Binder Mutations on an IrrE N-terminal-like Domain

The target is an IrrE N-terminal-like domain-containing protein from Actinomycetes; the sequence shown may be one domain of it. The binder is a 71-residue minibinder built from three helices. Every structure and every binding outcome below comes from computation, not from an experiment.

Target sequence: MLTLKNKGGETVGITLNQLYQIAENAELNIIETPLNDDEMGYYDDSTHTILLDNTLNDRQKKCTLAHELVHAKHHDSNHDKRTEARTIRETANWLIDPLEYATIEQLYEGNGTLMALELDITMQVLDDYQHILASRF

Starting binder sequence: MSELERRLEALENEYERRMSSRSLGEMSRPARARAIAAGGALGKLQEAIENGDDESAERYISLIEKILEKL

Predicted starting complex, target first:
């Protein structure tokens, strides 16, 4: 299969539609419904079901769905601090291509808001990634 | 009342039965997730029936049954 670049002609980052396709291929159920105020998503391994809060915008939904898919990949039955920390790191590394990040960081001179918009992620995921980079140096 | 509407009613009754002695705040997080998922899926089932989308309705029925077994 020839990989088509997304419409922008840049290095391909994963899209929300691709994440939905990954969920479908993994036979996961996605239910978009009101969640409580402190949650954007949840994964229940016993029913293979991902919950997404139905007020999320597309960028939030992309980042949240990716997060829950990482839980699903690991068959997490518990969302303790260690499991969440691993999931946060894995999600950031999945959604952000290091080469694209370096290019965009130079372009926007470290302006986080512009970088997050260009990378098509939430500020939280960008912050997570930057912490990962800082911990390596 | 159509067959799908009867099945929706039966699932709503089963949901209420399983929830009758519980509150979301007292449930474990996984159980609370399943309760929320079942409630959301029941809403989607009702929408599918109203829209005449029998294929989606059958999928939601199957999902709700699976969730309720573990609720």
């Amino acid at each position: 299969m020839l990989t088509l670049k997304n419409k922008g002609g840049e290095t391909v980052g994963i899209t929300l539609n691709q994440l939905y396709q990954i969920a479908e291929n993994a036979e996961l159920n996605i239910i978009e419904t009101p969640l409580n105020d402190d949650e954007m998503g949840y994964y229940d391994d016993s029913t293979h079901t991902i919950l997404l809060d139905n007020t999320l915008n597309d960028r939030q939904k992309k980042c949240t769905l990716a997060h829950e898919l990482v839980h699903a990949k690991h068959h997490d039955s518990n969302h303790d601090k260690r499991t969440e920390a691993r999931t946060i790191r894995e999600t950031a590394n999945w959604l952000i291509d290091p080469l694209e990040y370096a290019t965009i960081e130079q372009l926007y001179e470290g302006n986080g808001t512009l970088m997050a918009l260009e990378l098509d992620i939430t500020m939280q995921v960008l912050d997570d990634y930057q912490h990962i980079l800082a911990s390596r140096f | 009342m159509s067959e799908l509407e009867r099945r929706l009613e039966a699932l709503e009754n089963e949901y209420e039965r399983r929830m009758s002695s519980r509150s979301l705040g007292e449930m474990s997080r996984p159980a609370r997730a399943r309760a929320i998922a079942a409630g959301g899926a029941l809403g989607k089932l009702q929408e599918a029936i109203e829209n005449g989308d029998d294929e989606s309705a059958e999928r939601y029925i199957s999902l709700i049954e699976k969730i309720l077994e573990k609720l």

The starting design meets the target through helices 2 and 3. On helix 2, R29 forms a salt bridge with target E39 and lies against target Y42, which A33 also touches. R34 pairs with target D44 and hydrogen-bonds to target S46, while I36 and A37 rest on target L51. On helix 3, L63 covers target N29 and I31, and K66, I67 and K70 gather around target T47, with K70 also reaching S46. The surface thus offers acidic residues, an aromatic ring, greasy patches and a polar loop. Each step below tests mutations on the working design, which is the starting design at first and changes only when a variant is predicted to bind better.

1. The mutations are R29→Y/K70→E. In the working design, R29 holds target E39 by a salt bridge and packs against target Y42, and K70 lies along target S46 and T47. Assume R29→Y/K70→E were introduced. Is binding to the target predicted to drop? Result: Yes, it is predicted to drop, and the working design stays as it is. The model gives no reliable placement for either new side chain. A likely factor is charge: tyrosine cannot replace arginine's salt bridge to E39. The two mutations came together, so their shares cannot be separated.

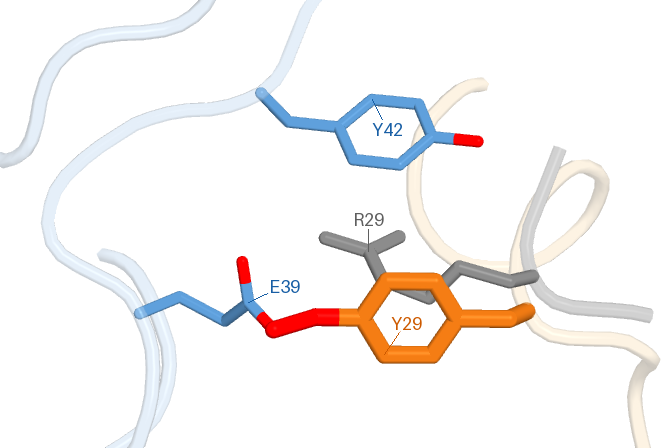
Close-up of R29→Y with target residues E39 and Y42; the old side chain is gray, the new one orange and the target's residues blue. Dashes in these pictures mark polar contacts in a single prediction; the text goes by what most predictions agree on, which may be fewer bonds.

2. The mutations are R29→I/G40→Y. R29 makes the same salt bridge to target E39 and contact with Y42, while G40, also on helix 2, only grazes target I31 and T33. Is the R29→I/G40→Y variant predicted to bind the target more strongly? Result: No, it is predicted to bind much more weakly, so the working design is kept. Neither new side chain can be placed with confidence. Isoleucine is uncharged and gives up the pairing with E39, which may explain part of the loss; the much larger residue at 40 may add to it.

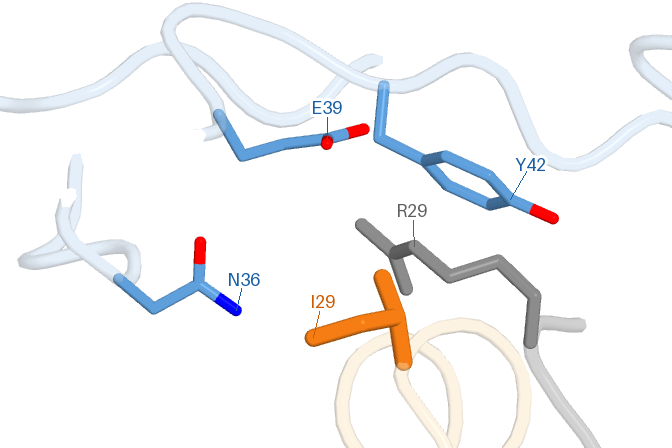
Close-up of R29→I with target residues N36, E39 and Y42.

3. The mutations are G40→H/K44→S, both on helix 2. G40 has only marginal contact with target I31 and T33, and K44 has equally slight contact with target E32. Tag the G40→H/K44→S variant with one of: better, worse, tie. Result: Worse, by a large predicted margin; the working design does not change. The new contacts are unresolved. One plausible reason is size, since histidine puts a bulky ring where glycine had no side chain at all. The part played by K44→S is unknown.

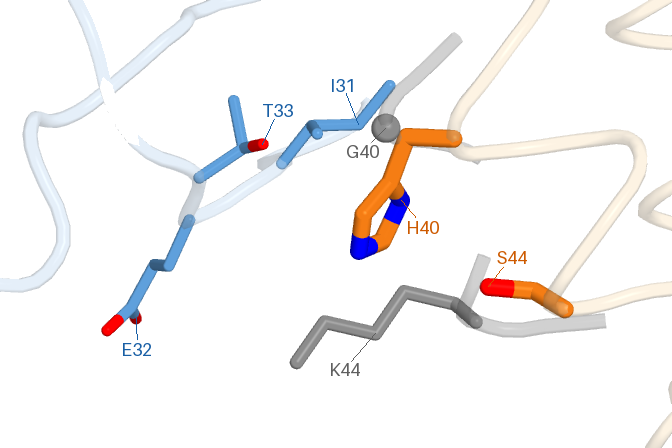
Close-up of G40→H and K44→S with target residues I31, E32 and T33.

4. The single mutation is A41→Y. A41 sits on helix 2 beside G40, and its small side chain just reaches target I31. Judge the A41→Y variant: does binding to the target drop? Result: Yes, the prediction is a drop, and the working design carries on unaltered. The tyrosine has no dependable modelled position. With only one mutation here, the loss belongs to A41→Y, and the likeliest reason is that a large ring is too big for a spot that alanine fills.

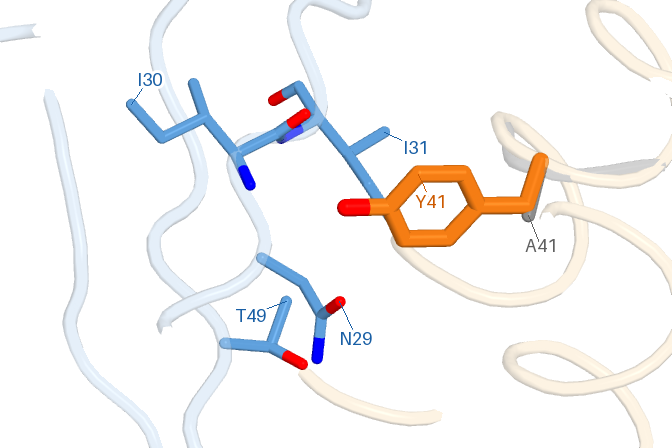
Close-up of A41→Y, laid onto the earlier design's pose, with target residues N29, I30, I31 and T49.

5. The mutations are K44→I/K66→L. K44 makes slight contact with target E32. K66, on helix 3, packs on target T47, hydrogen-bonds to that residue's backbone and also hydrogen-bonds to target H48. Is the K44→I/K66→L variant a weaker or stronger partner for the target? Result: Apparently neither; predicted binding is about the same, and the working design stands. I44 lightly touches target I31 and E32. L66 still packs on T47 but no longer makes the hydrogen bonds. Perhaps the greasy contact that remains makes up for the lost polar ones, though a small gain at one position could also be hiding a small loss at the other.

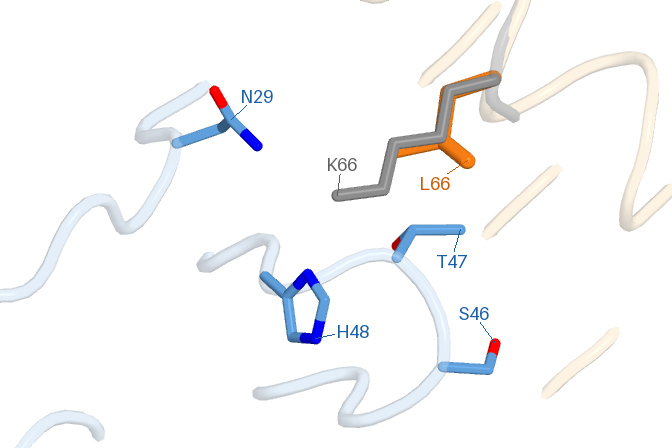
Close-up of K66→L with target residues N29, S46, T47 and H48.

6. The mutations are R29→L/L63→I. R29 again brings the salt bridge to target E39 and the contact with Y42; L63, on helix 3, packs on target N29 and I31. Does the R29→L/L63→I variant represent an improvement in binding to the target? Result: No, a regression is predicted, and the working design remains. No trustworthy contacts are available for the new residues. L63→I swaps one greasy side chain for another of the same size, whereas R29→L removes a charge facing E39, so the second looks the more likely culprit. The pair does not prove it.

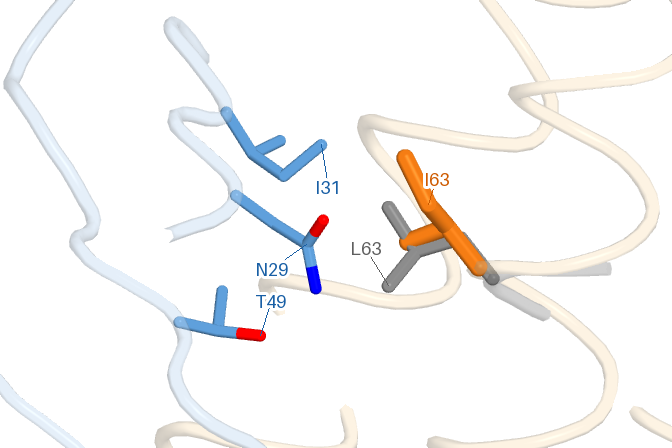
Close-up of L63→I with target residues N29, I31 and T49.

7. The mutations are A33→S/R34→K, neighbors on helix 2. A33 packs on target Y42. R34 forms a salt bridge with target D44, hydrogen-bonds to target S46 and packs on D44 and T47. Assume A33→S/R34→K were introduced. Is binding to the target predicted to drop? Result: Yes, it is predicted to drop a great deal, so the working design is retained. The new contacts cannot be read with confidence. Lysine keeps the positive charge opposite D44, while serine puts a polar group against the Y42 ring, which may suit it less well. This pair alone cannot say which mutation matters more.

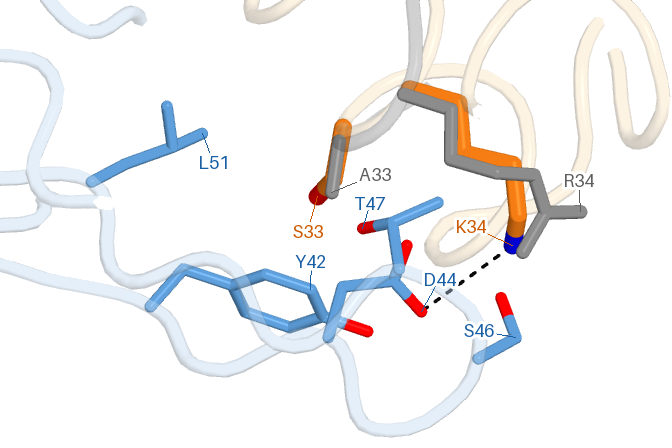
Close-up of R34→K and A33→S with target residues Y42, D44, S46, T47 and L51.

8. The mutations are R29→N/P30→V. R29 pairs with target E39 and packs on Y42, and its neighbor P30 only brushes target Y42 and D44. Is the R29→N/P30→V variant predicted to bind the target more strongly? Result: No, it is predicted to be far weaker, and the working design holds its place. Neither replacement has a reliable pose. Asparagine is polar but uncharged, so polarity alone probably cannot stand in for the arginine near E39. The effect of P30→V stays hidden within the pair.

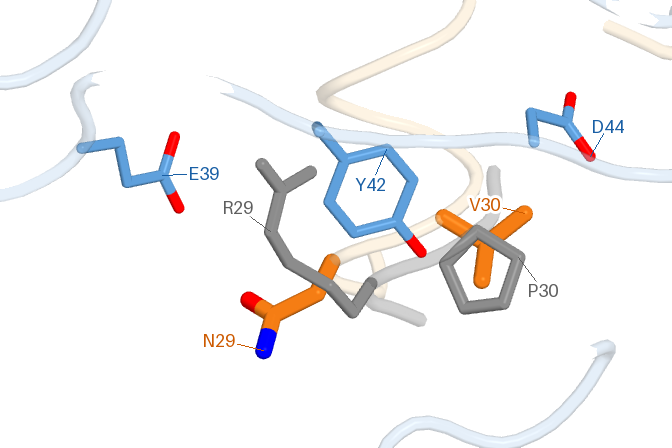
Close-up of R29→N and P30→V with target residues E39, Y42 and D44.

9. The mutations are P30→D/A33→P. P30 has slight contact with target Y42 and D44; A33 packs on Y42. Tag the P30→D/A33→P variant with one of: better, worse, tie. Result: Worse, according to the prediction, leaving the working design in place. The model does not settle where the new side chains go. P30→D sets a negative charge near the negative D44, and A33→P puts a proline within a helix, which proline tends to disrupt. Either could contribute, and the data do not choose between them.

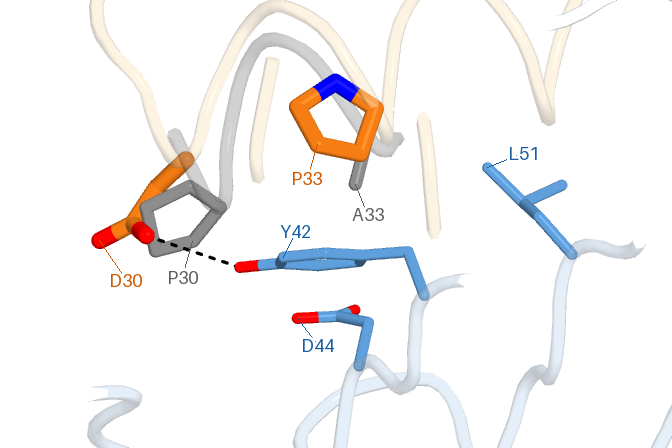
Close-up of A33→P and P30→D with target residues Y42, D44 and L51.

10. The mutations are K44→R/K66→P. K44 barely meets target E32, while K66 packs on target T47 and hydrogen-bonds to T47's backbone and to H48. Judge the K44→R/K66→P variant: does binding to the target drop? Result: Yes, predicted binding drops, and the working design is unchanged. The new contacts are uncertain. K44→R keeps the charge, so the more likely problem is proline on helix 3, where it can disturb the helix as well as remove lysine's contacts. That remains an inference from a paired test.

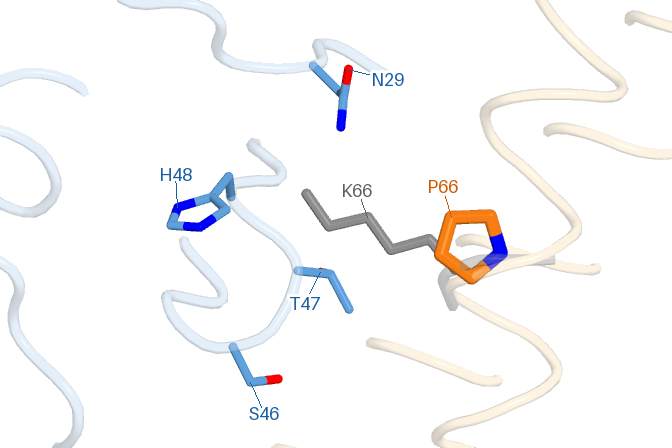
Close-up of K66→P with target residues N29, S46, T47 and H48.

11. The mutations are E9→R/R29→V. E9, on helix 1, has no steady contact with the target; R29 has its salt bridge to target E39 and its packing on Y42. Is the E9→R/R29→V variant a weaker or stronger partner for the target? Result: Weaker, it appears, and by a large predicted margin; the working design stays. No firm pose exists for either new residue. Valine is smaller than arginine and uncharged, so losing the E39 pairing is the natural suspect, though E9→R cannot be cleared.

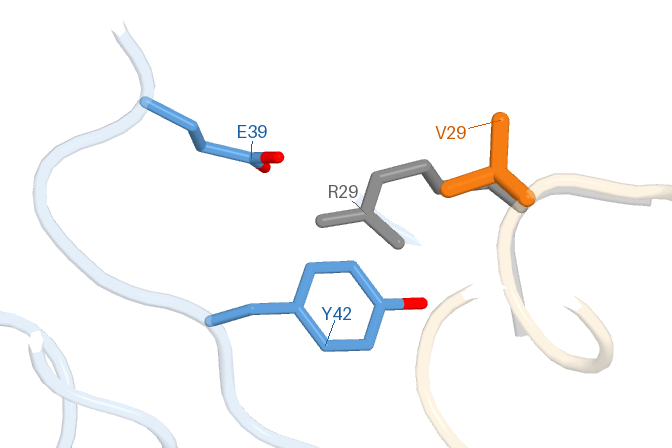
Close-up of R29→V with target residues E39 and Y42.

12. The single mutation is A33→M. A33 packs on target Y42 with a very small side chain. Does the A33→M variant represent an improvement in binding to the target? Result: Yes, a large improvement is predicted, and the variant with M33 becomes the working design. M33 packs on target E39, Y42 and L51. In exchange, R34 no longer packs on T47 and I36 no longer packs on L51. The likely reason is that methionine's longer, greasy side chain covers more of the surface than alanine can.

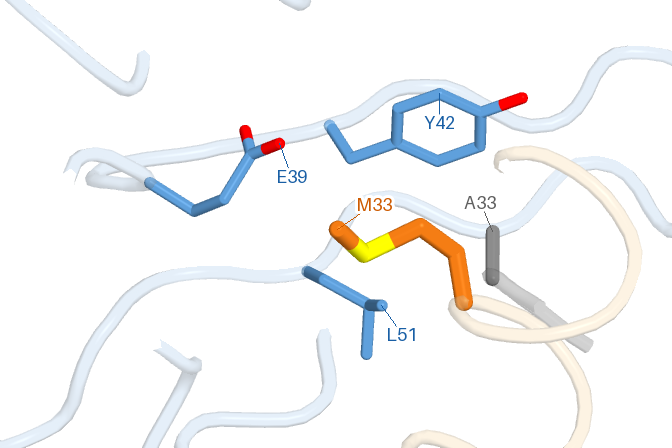
Close-up of A33→M with target residues E39, Y42 and L51.

13. The single mutation is P30→F, made alongside M33. P30 has only light contact with target Y42. Assume P30→F were introduced. Is binding to the target predicted to drop? Result: Yes, it is predicted to drop, so the working design with M33 is kept. F30 does pack on Y42, aromatic against aromatic, but K70 loses its packing on T47. The contacts do not fully explain the loss; they show only that gaining one contact with Y42 is not enough.

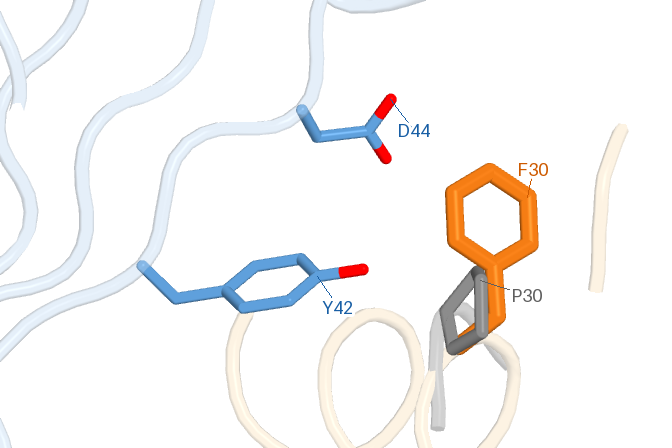
Close-up of P30→F with target residues Y42 and D44.

14. The single mutation is R34→K. R34 forms a salt bridge with target D44, packs on it and hydrogen-bonds to target S46. Is the R34→K variant predicted to bind the target more strongly? Result: No, it appears comparable, and the working design keeps R34. K34 makes the same contacts with D44 and S46, and R32 gains a salt bridge with target D37. The shared positive charge probably explains the match. This also hints that A33→S did much of the harm in step 7, although that test was made before M33 was present.

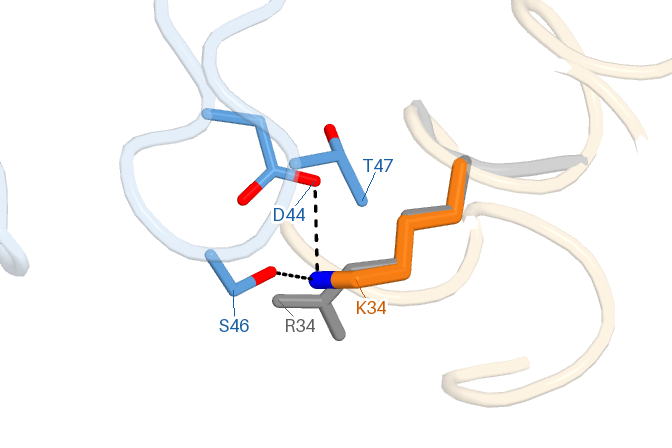
Close-up of R34→K with target residues D44, S46 and T47.

15. The mutations are G25→K/K70→L. G25 lies in a loop and has no steady contact with the target; K70, on helix 3, packs on target T47. Tag the G25→K/K70→L variant with one of: better, worse, tie. Result: Better, by prediction, and the working design now carries K25, M33 and L70. K25 still has no steady target contact, and L70 touches S46 and T47 only lightly. K66 gains a hydrogen bond to the backbone of S46. These modest changes do not clearly explain the gain, and neither mutation can claim it alone.

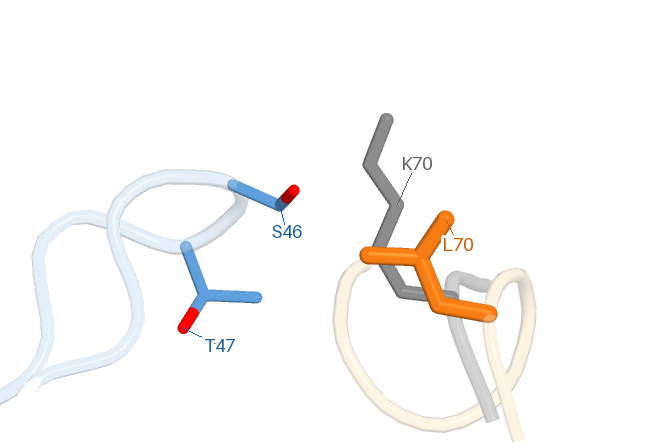
Close-up of K70→L with target residues S46 and T47.

16. The mutations are R29→I/M33→A. R29 forms its salt bridge with target E39 and packs on Y42; M33 packs on E39, Y42 and L51. Judge the R29→I/M33→A variant: does binding to the target drop? Result: Yes, it is predicted to fall sharply, and the working design keeps both R29 and M33. The new side chains have no confident placement. The variant gives up a charge facing E39 and a long greasy side chain at once, so a large loss is unsurprising, but its division between the two is unknown.

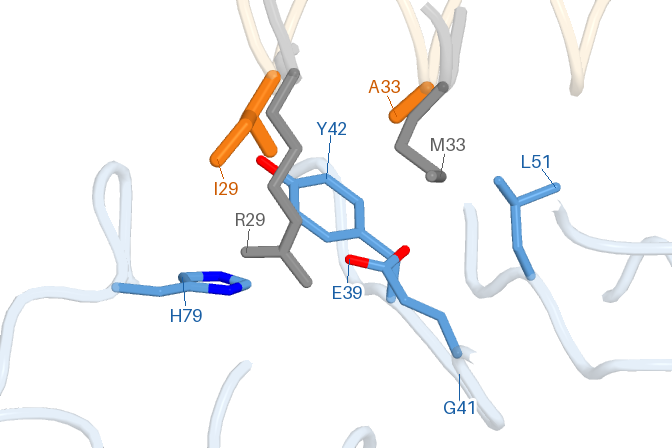
Close-up of M33→A and R29→I with target residues E39, G41, Y42, L51 and H79.

17. The mutations are E12→R/G40→A. E12, on helix 1, has no steady target contact, and G40 only skims target I31 and T33. Is the E12→R/G40→A variant a weaker or stronger partner for the target? Result: Stronger, it appears, and the variant becomes the working design. A40 packs on T33, and R29 gains a hydrogen bond to target H79. L63 loses its packing on I31, and K66 loses its hydrogen bond to the S46 backbone. R12 still has no steady target contact. A small methyl group at 40 may fill space without crowding, but the credit is shared with E12→R.

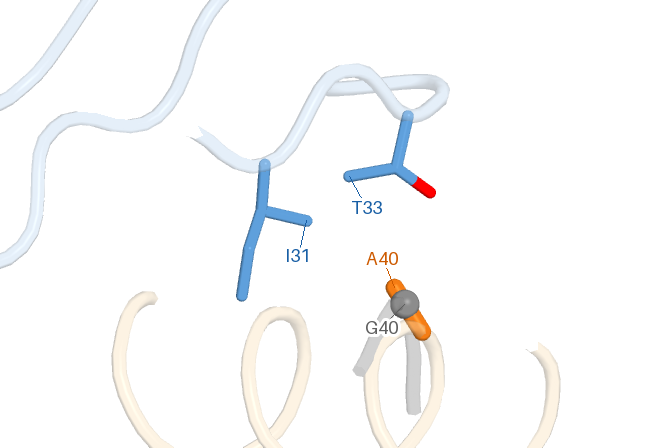
Close-up of G40→A with target residues I31 and T33.

This last working design is the best overall, and its predicted binding is far better than that of the starting design. It carries E12→R, G25→K, A33→M, G40→A and K70→L.

Best binder sequence: MSELERRLEALRNEYERRMSSRSLKEMSRPARMRAIAAGAALGKLQEAIENGDDESAERYISLIEKILELL

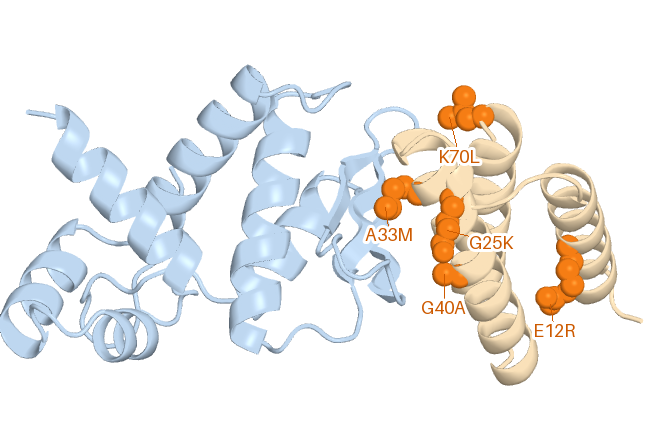
The whole final complex, with the target pale blue, the binder pale orange and the side chains that differ from the start shown as orange spheres.

What this target wants from a binder, as far as the predictions go, is positive charge at the acidic residues and well-sized greasy contacts between them.

Position 29 favors arginine, which in the best design pairs with target E39, packs on Y42 and hydrogen-bonds to H79. Every uncharged replacement tried there comes with a predicted loss, though always alongside another mutation. Position 34 needs a positive charge for D44, and lysine serves about as well as arginine when tested alone.

Position 33 favors a long, greasy side chain. Methionine, tested alone, gives a large predicted gain by reaching E39, Y42 and L51, while the variants with serine, proline or a return to alanine all do worse, each in a pair. At position 30, extra aromatic contact with Y42 does not help.

Positions 40 and 41 call for small side chains. Tyrosine at 41 is unfavorable by itself, and tyrosine or histidine at 40 appears in much weaker variants, whereas alanine at 40 belongs to a better one.

On helix 3, L63 supplies greasy contact with N29, and I67 packs on T47. Position 66 seems to tolerate leucine in place of lysine, but proline there is best avoided. Position 70 accepts leucine in a better variant, while glutamate appears in a worse one; both came with partners, so that preference is tentative. The gains that accompany E12→R and G25→K are likewise unassigned, since neither new residue steadily touches the target.

The predictions therefore favor keeping the charges that face E39 and D44, filling the space by Y42 and L51 with a flexible greasy side chain, and avoiding bulk near I31 and T33 and proline within the contacting helices.